Mutation trials on a nanobody against the bacterial sulfur reduction protein DsrE

Target, DsrE: MHFVISATYGPTDPTRAMLPFIFAATALQDGDKVTLMLFADSVFTAVDGVAGKLVPVGPPNKYEDVVAHANATVLVCKPCLEARGLNGGALDRRVRLGGMNDFHAAAKEADAKVINF

Starting nanobody, numbered sequentially along its chain: QVQLQESGGGLVQAGGSLRLSCAKSGRTLGIKRMGWFRQAPGKEREFVAAIVLLLGITNYADSVKGRFTILRDKGMNTAYLQMNSLEPEDTAVYYCAASLTFLTAEKYWVFWGQGTQVTVSS

Structure prediction before any mutation:
């Protein structure tokens, strides 16, 4: 199955910021494919050095499990990032820039399940 | 209301350094970013630097990258602009600003200081 996941919460709410990664890691462990799109403030989670500092209440930090996984595509909303004053060089090297058109294309795939955080 | 108080401006020779300070006071709950803008004579005001107070994430105008550093104190009530390797082109009035959002366009900066003059001589 292909999970197509959107996220909006940034690292100033570390528990909500981590929930999409926790779901994605569970899906990847079950052999599913993941596309994770970071919109709005969640783009900050993918800024280099930020995710490692997150201490969510409850489940463990799953950021590394997702961004390092061959079956995961992590996209960062380019206009969201630019609106927040960041350049492409600020991001973790394992994520890539994208937009609503990429999220829409993934969501239209026949086996896609769409989940919004 | 939020009040922003700048200090640290002045005259410096090219190649020198200055450190600007901006203290916020009043109803500052909800301020997410502090930053600096500058306006040279006959030019539009331009973005210089900003910091996300809670996260410490910074961003800079291309013209100052590597020379200027924005910092905040531990209590997140004061932002600093450390300006090194100053050039005559850095001569401007420097304005401290604050935002209730994480967005960087000038229209989202809703609180402004009075400005402090920085003059860099040859």

Every structure and outcome here is computed, and none is measured.

Trial 1 puts tyrosine in place of Leu54 and phenylalanine in place of Ile57, both in the nanobody's CDR2. The pair is strongly disfavored by the calculation relative to the starting design, which serves as the template until a variant improves on it. In the template, Leu54 touches the target's Thr12, and Ile57 lies against the target's Phe44, Val50 and Leu86. The variant has no reliable placement. The rings may be too bulky for these sites, though their effects cannot be separated.

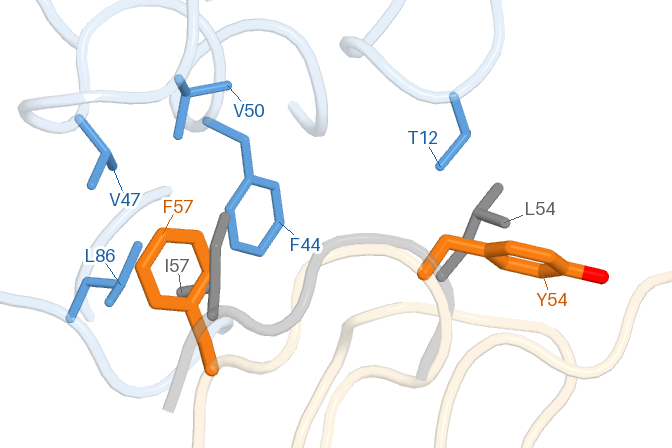
Tyrosine in place of Leu54 and phenylalanine in place of Ile57, with old side chains gray, new ones orange, and target residues Thr12, Phe44, Val47, Val50 and Leu86 blue. Throughout, dashed lines are the polar contacts of just the one model drawn; some don't hold up in repeat predictions, and the text doesn't count them.

Trial 2, glutamine in place of Leu55 in CDR2, is strongly disfavored. The leucine rests on a largely nonpolar patch formed by the target's Pro11, Thr12 and Phe44, and with glutamine the complex cannot be modelled with confidence. A polar amide probably covers this patch poorly.

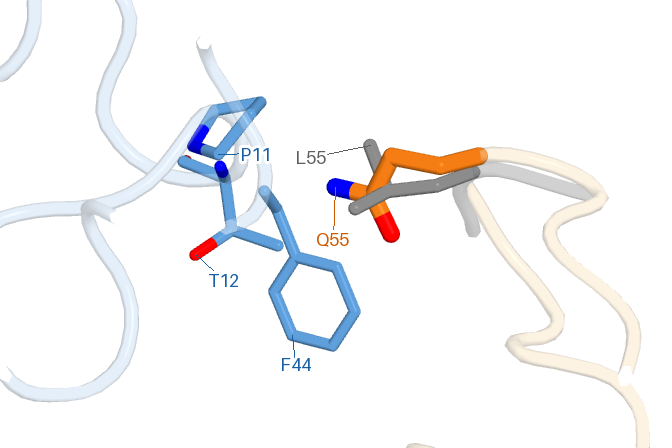
Glutamine in place of Leu55, beside target residues Pro11, Thr12 and Phe44.

Trial 3 puts leucine in place of Phe102 in CDR3. The calculation has no real preference, so the template stays. Phenylalanine spans the target's Thr12, Asp41, Phe44 and Arg84, whereas leucine reaches only Asp41 and Phe44. The binder's Asn59 also loses its hydrogen bond to the backbone of target Gly85. A smaller hydrophobic side chain apparently suffices here while it still covers Asp41 and Phe44.

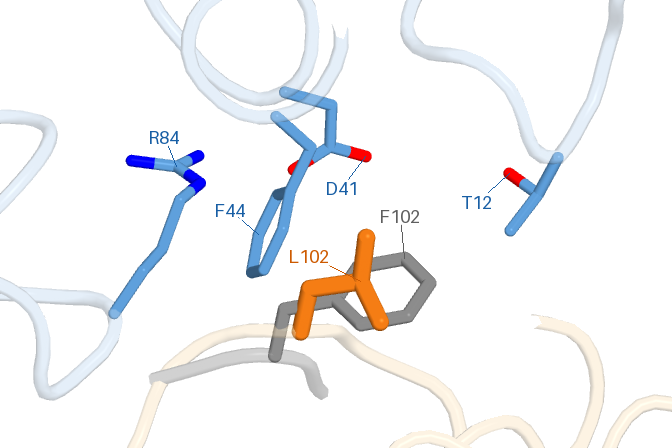
Leucine in place of Phe102, with the target's Thr12, Asp41, Phe44 and Arg84.

In trial 4, aspartate in place of Leu55 is heavily disfavored by the calculation. The leucine's contacts with target Pro11, Thr12 and Phe44 give way to an uncertain arrangement of the chains. Burying a carboxylate against nonpolar groups is costly, and together with the glutamine result this suggests that position 55 needs a hydrophobic side chain.

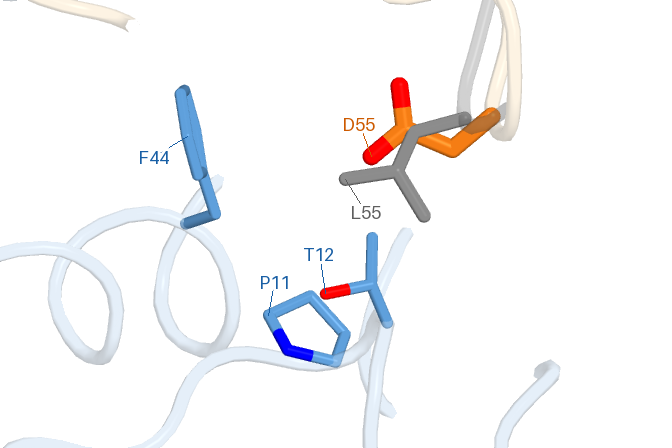
Aspartate in place of Leu55, laid onto the template's pose near target Pro11, Thr12 and Phe44.

Trial 5 combines glutamine in place of Arg33, in CDR1, with lysine in place of Phe102. The calculation disfavors it by a wide margin. In the template, Arg33 hydrogen-bonds to the backbone of target Arg84, and Phe102 covers the surface around target Phe44. No dependable complex emerges for the variant. A charged lysine beside Phe44 is a plausible cause, but the glutamine may contribute.

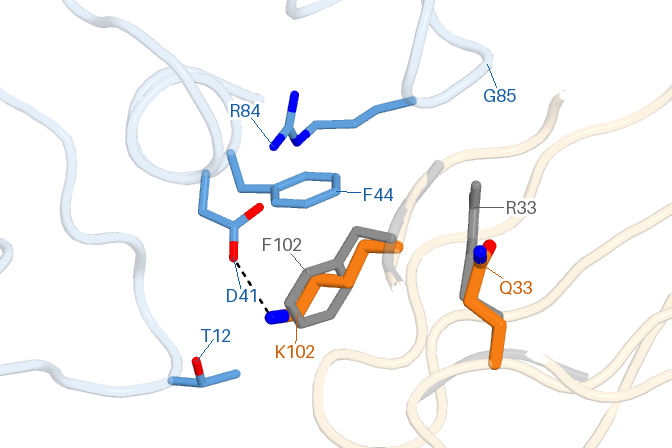
Glutamine in place of Arg33 and lysine in place of Phe102, with target Thr12, Asp41, Phe44, Arg84 and Gly85.

Trial 6, threonine in place of Ser99 in CDR3, is neither favored nor disfavored, and the template keeps serine. Neither residue makes a lasting contact with DsrE, which may be why the added methyl group matters so little.

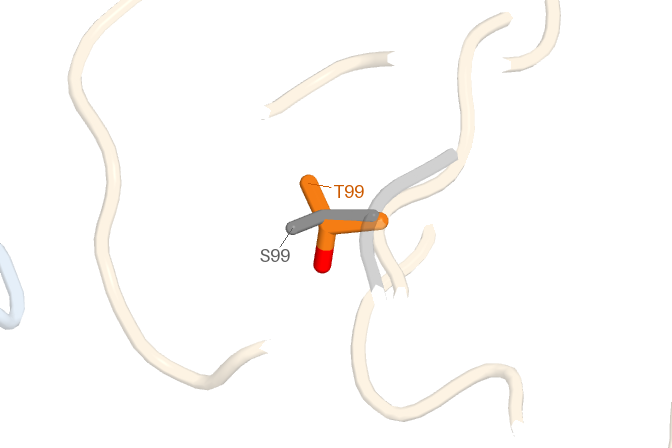
Threonine in place of Ser99, with no target residue near enough to draw.

Trial 7 puts leucine in place of Phe102 and phenylalanine in place of Leu103, and is disfavored. As in trial 3, Leu102 keeps only target Asp41 and Phe44, and the binder's Asn59 loses its hydrogen bond. Phe103 meets the target's Ala83 and Arg84, just as Leu103 does. Since Leu102 alone is neutral, the ring at 103 is the likely liability, at least in this pairing, although the contacts do not show why.

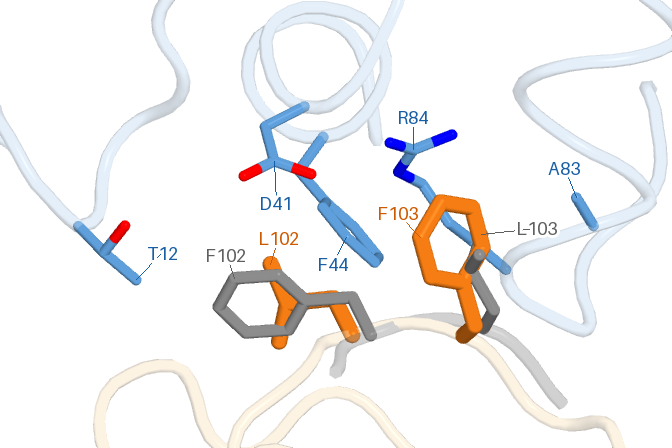
Leucine in place of Phe102 and phenylalanine in place of Leu103, with target Thr12, Asp41, Phe44, Ala83 and Arg84.

In trial 8, methionine in place of Thr104 in CDR3 is favored by the calculation, and this variant becomes the template. Both residues form a backbone-to-backbone hydrogen bond with target Ala83 and lie against target Arg84 and Gly85. The differences appear elsewhere, with the binder's Phe102 now reaching target Pro11. In the new template, Leu54 also touches Pro11, Leu55 trades target Thr12 for Val50, and Ile57 keeps only target Phe44. Methionine may seat the nanobody a little differently, but its own contacts do not explain the gain.

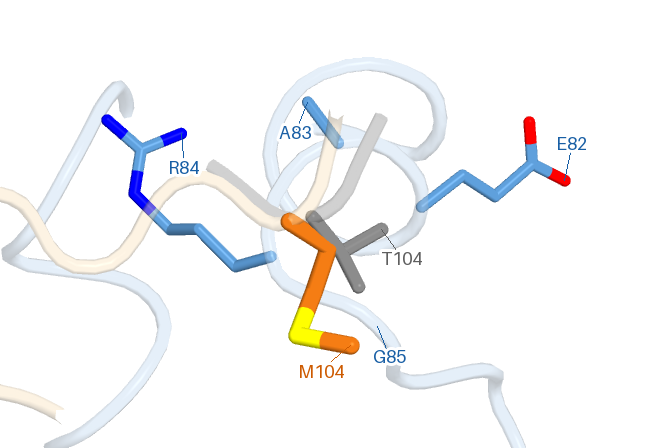
Methionine in place of Thr104, beside the target's Glu82, Ala83, Arg84 and Gly85.

Trial 9 introduces tyrosine in place of Leu54 and aspartate in place of Ile57, and the calculation strongly disfavors it against the new template. Leu54 sits on target Pro11 and Thr12, and Ile57 on target Phe44, but the variant cannot be placed reliably. Tyr54 is shared with trial 1 and may fit poorly, though a charge next to Phe44 could be equally harmful.

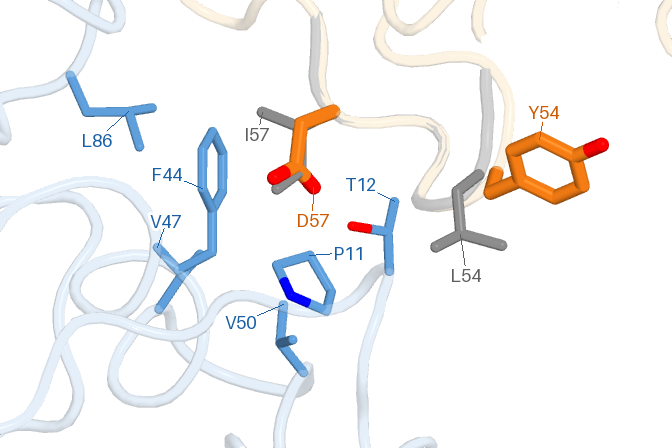
Tyrosine in place of Leu54 and aspartate in place of Ile57, laid onto the template's pose with target Pro11, Thr12, Phe44, Val47, Val50 and Leu86.

With aspartate in place of Arg33 and glutamine in place of Leu55, trial 10 is strongly disfavored. The template's Arg33 bonds to the backbone of target Arg84, and its Leu55 covers target Pro11, Phe44 and Val50. The variant's position on DsrE is uncertain. Gln55 alone is very damaging in the earlier template, so this says little about the charge reversal at 33.

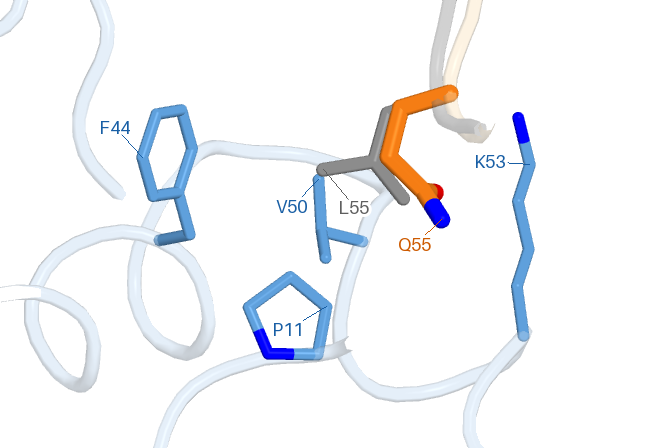
Glutamine in place of Leu55, overlaid on the template's pose near target Pro11, Phe44, Val50 and Lys53.

Trial 11 puts valine in place of Ile57, which the calculation disfavors. Valine retains target Phe44 and adds target Leu86. However, the binder's Leu54 and Phe102 lose target Pro11, and its Leu55 loses target Val50. The shorter side chain may let the loops shift enough to loosen neighboring contacts.

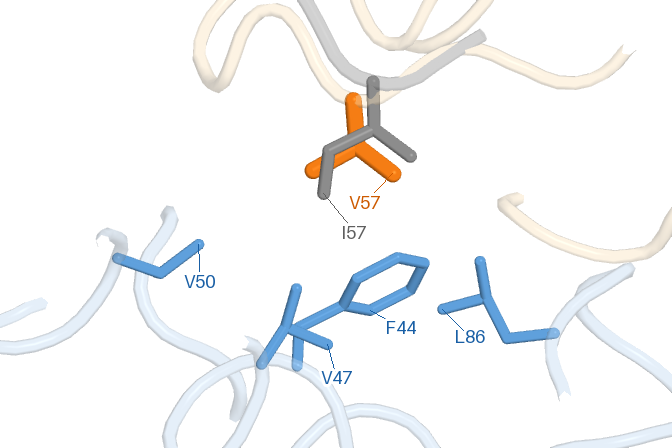
Valine in place of Ile57, among target Phe44, Val47, Val50 and Leu86.

In trial 12, glutamate in place of Leu54 is disfavored. Leucine touches target Pro11 and Thr12, and glutamate only Thr12. On the binder side, Phe102 also loses Pro11, Leu55 moves from target Val50 to Thr12, and Ile57 gains target Val47. A carboxylate is probably a poorer partner than leucine for the proline ring.

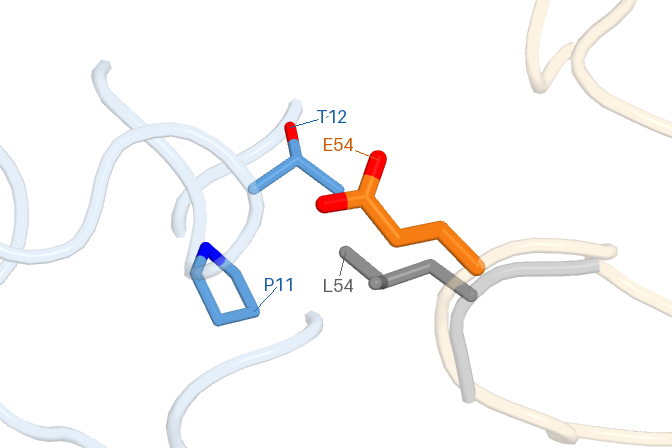
Glutamate in place of Leu54, next to the target's Pro11 and Thr12.

Trial 13 pairs methionine in place of Leu55 with glutamine in place of Met104. It comes out about level with the template, which is kept. Met55 preserves the contacts with target Pro11, Phe44 and Val50, consistent with a hydrophobic requirement, and Gln104 preserves those with target Ala83, Arg84 and Gly85. The binder's Arg33 loses its hydrogen bond, and Leu54 and Phe102 lose Pro11, while Ile57 gains target Val47, Val50 and Leu86. These shifts may offset one another.

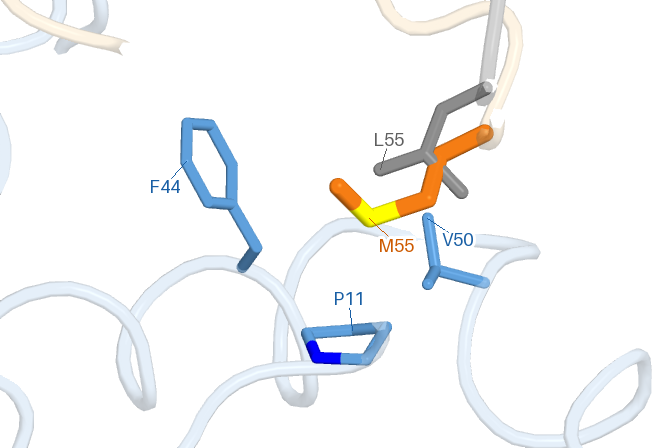
Methionine in place of Leu55, with target Pro11, Phe44 and Val50.

Trial 14, tyrosine in place of Phe102 with valine in place of Met104, is disfavored by the calculation. Tyr102 holds target Asp41 and Phe44 but gives up Pro11, Thr12 and Arg84, while Val104 keeps methionine's contacts. In CDR2, Ile57 gains target Val50 and Leu86, but Leu54 loses Pro11, Leu55 loses Val50, and Asn59 loses its hydrogen bond. Either the added hydroxyl or the branched valine could be disturbing the fit.

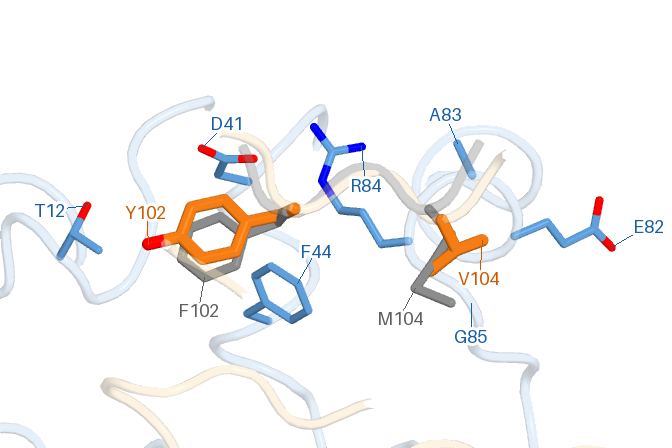
Tyrosine in place of Phe102 and valine in place of Met104, with target Thr12, Asp41, Phe44 and Glu82 through Gly85.

Trial 15 puts valine in place of both Leu54 and Phe102, and is heavily disfavored. Val54 reaches only target Thr12, and Val102 only target Phe44 and Arg84. Both thus leave target Pro11, position 102 also leaves Thr12 and Asp41, and the binder's Leu55 loses target Val50. Together the valines seem too short to cover this surface.

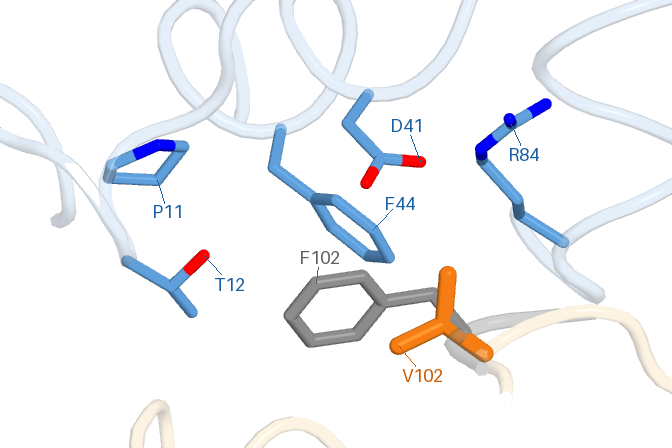
Valine in place of Phe102, with target Pro11, Thr12, Asp41, Phe44 and Arg84.

Trial 16 carries tyrosine in place of Arg33 and aspartate in place of Leu54. The calculation strongly disfavors it. Tyr33 still hydrogen-bonds to the backbone of target Arg84, while Asp54 keeps target Thr12 and loses Pro11. The binder's Phe102 also leaves Pro11, and Leu55 shifts from target Val50 to Thr12. This resembles the glutamate result in trial 12, and the larger penalty could come from the shorter acid or from the tyrosine.

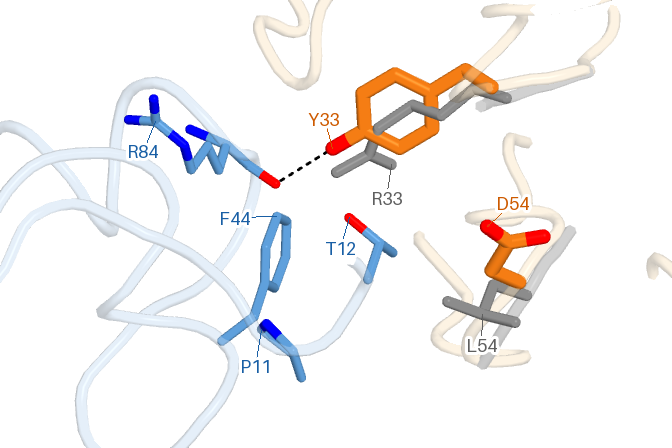
Tyrosine in place of Arg33 and aspartate in place of Leu54, with target Pro11, Thr12, Phe44 and Arg84.

In trial 17, tyrosine in place of Arg33 with valine in place of Met104 is disfavored by a large margin. Both new residues keep their predecessors' contacts, including the hydrogen bonds to the target backbone. The binder's Leu54 and Phe102 lose target Pro11, Leu55 exchanges target Val50 for Thr12, and Ile57 gains target Val47 and Val50. Each mutation also occurs in another disfavored pair, but neither is tested alone, so the cause remains open.

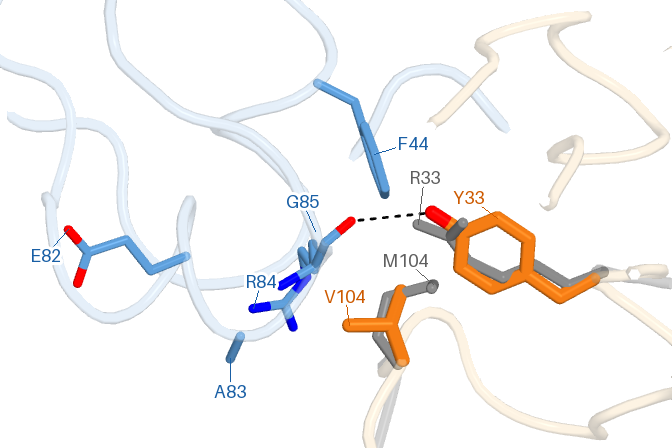
Tyrosine in place of Arg33 and valine in place of Met104, with target Phe44 and Glu82 through Gly85.

Trial 18 puts methionine in place of Leu54 and glycine in place of Leu103, and is disfavored. Met54 keeps target Thr12 but not Pro11, and Gly103 only grazes target Ala83, where leucine covers both Ala83 and Arg84. Elsewhere in the binder, Phe102 loses Pro11, Leu55 moves from target Val50 to Thr12, and Ile57 adds target Val47 and Leu86. Lost packing at either mutated site, or glycine's flexibility, may account for the result.

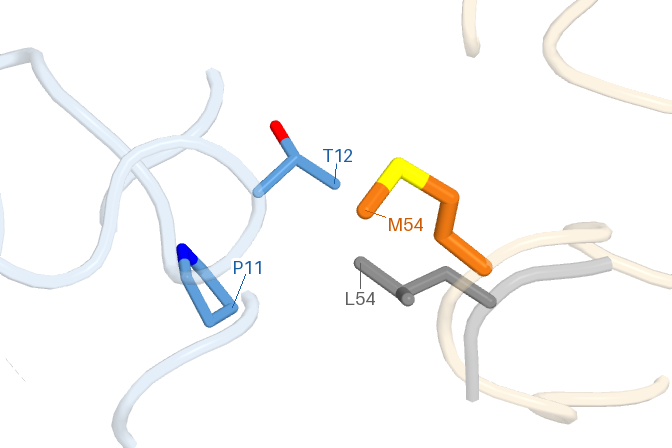
Methionine in place of Leu54, beside target Pro11 and Thr12.

Trial 19 combines aspartate in place of Leu29, in CDR1, with tyrosine in place of Trp109, in CDR3. The pair is favored by the calculation and is carried into the template. Neither position touches DsrE steadily before or after, so contacts do not explain the gain. An effect on loop conformation is possible, and neither mutation can be credited alone.

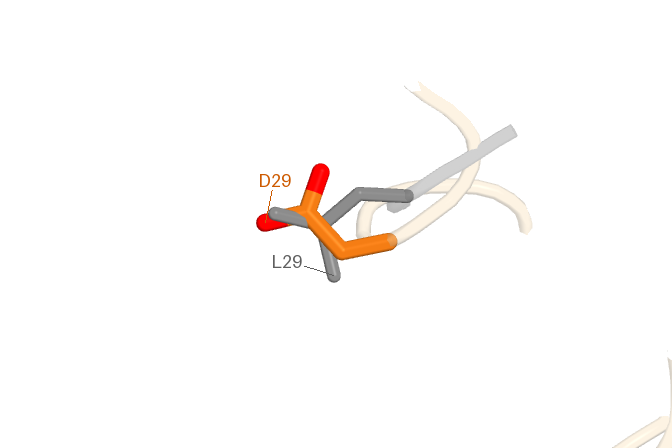
Aspartate in place of Leu29, with no target residue near enough to draw.

The best design overall is that of trial 19, with aspartate in place of Leu29, methionine in place of Thr104 and tyrosine in place of Trp109. The calculation strongly favors it over the start and predicts its interface with confidence.

Final nanobody: QVQLQESGGGLVQAGGSLRLSCAKSGRTDGIKRMGWFRQAPGKEREFVAAIVLLLGITNYADSVKGRFTILRDKGMNTAYLQMNSLEPEDTAVYYCAASLTFLMAEKYYVFWGQGTQVTVSS

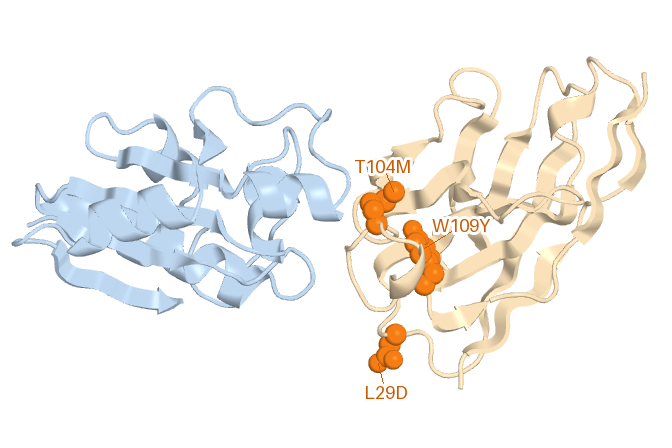
The whole final complex, with DsrE pale blue, the nanobody pale orange, and its mutated side chains Asp29, Met104 and Tyr109 as orange spheres.

Against DsrE, the predictions favor a binder that covers the target's Pro11, Thr12, Phe44 and Val50 with well-sized hydrophobic side chains. In CDR2 these are Val52, Leu54, Leu55 and Ile57, with methionine apparently tolerated at 55. In CDR3, Phe102 extends this cover to target Asp41 and Arg84, with leucine an even trade in the starting design, and Leu103 lies against target Ala83 and Arg84. The hydrogen bonds go to the target backbone from Ala83 to Gly85, supplied by the binder's Arg33, Asn59 and the main chain at 104, though keeping them does not ensure a good outcome. Methionine is preferred over threonine at 104, and Asp29 with Tyr109 helps without steady target contact.

The predictions argue against glutamine or aspartate at binder position 55, an acid at 54, shortening 57 to valine, and probably a ring at 103. Evidence from paired mutations alone also cautions against replacing Arg33, adding aromatic bulk at 54 or 57, or placing lysine, tyrosine or valine at 102, glycine at 103, or valine at 104.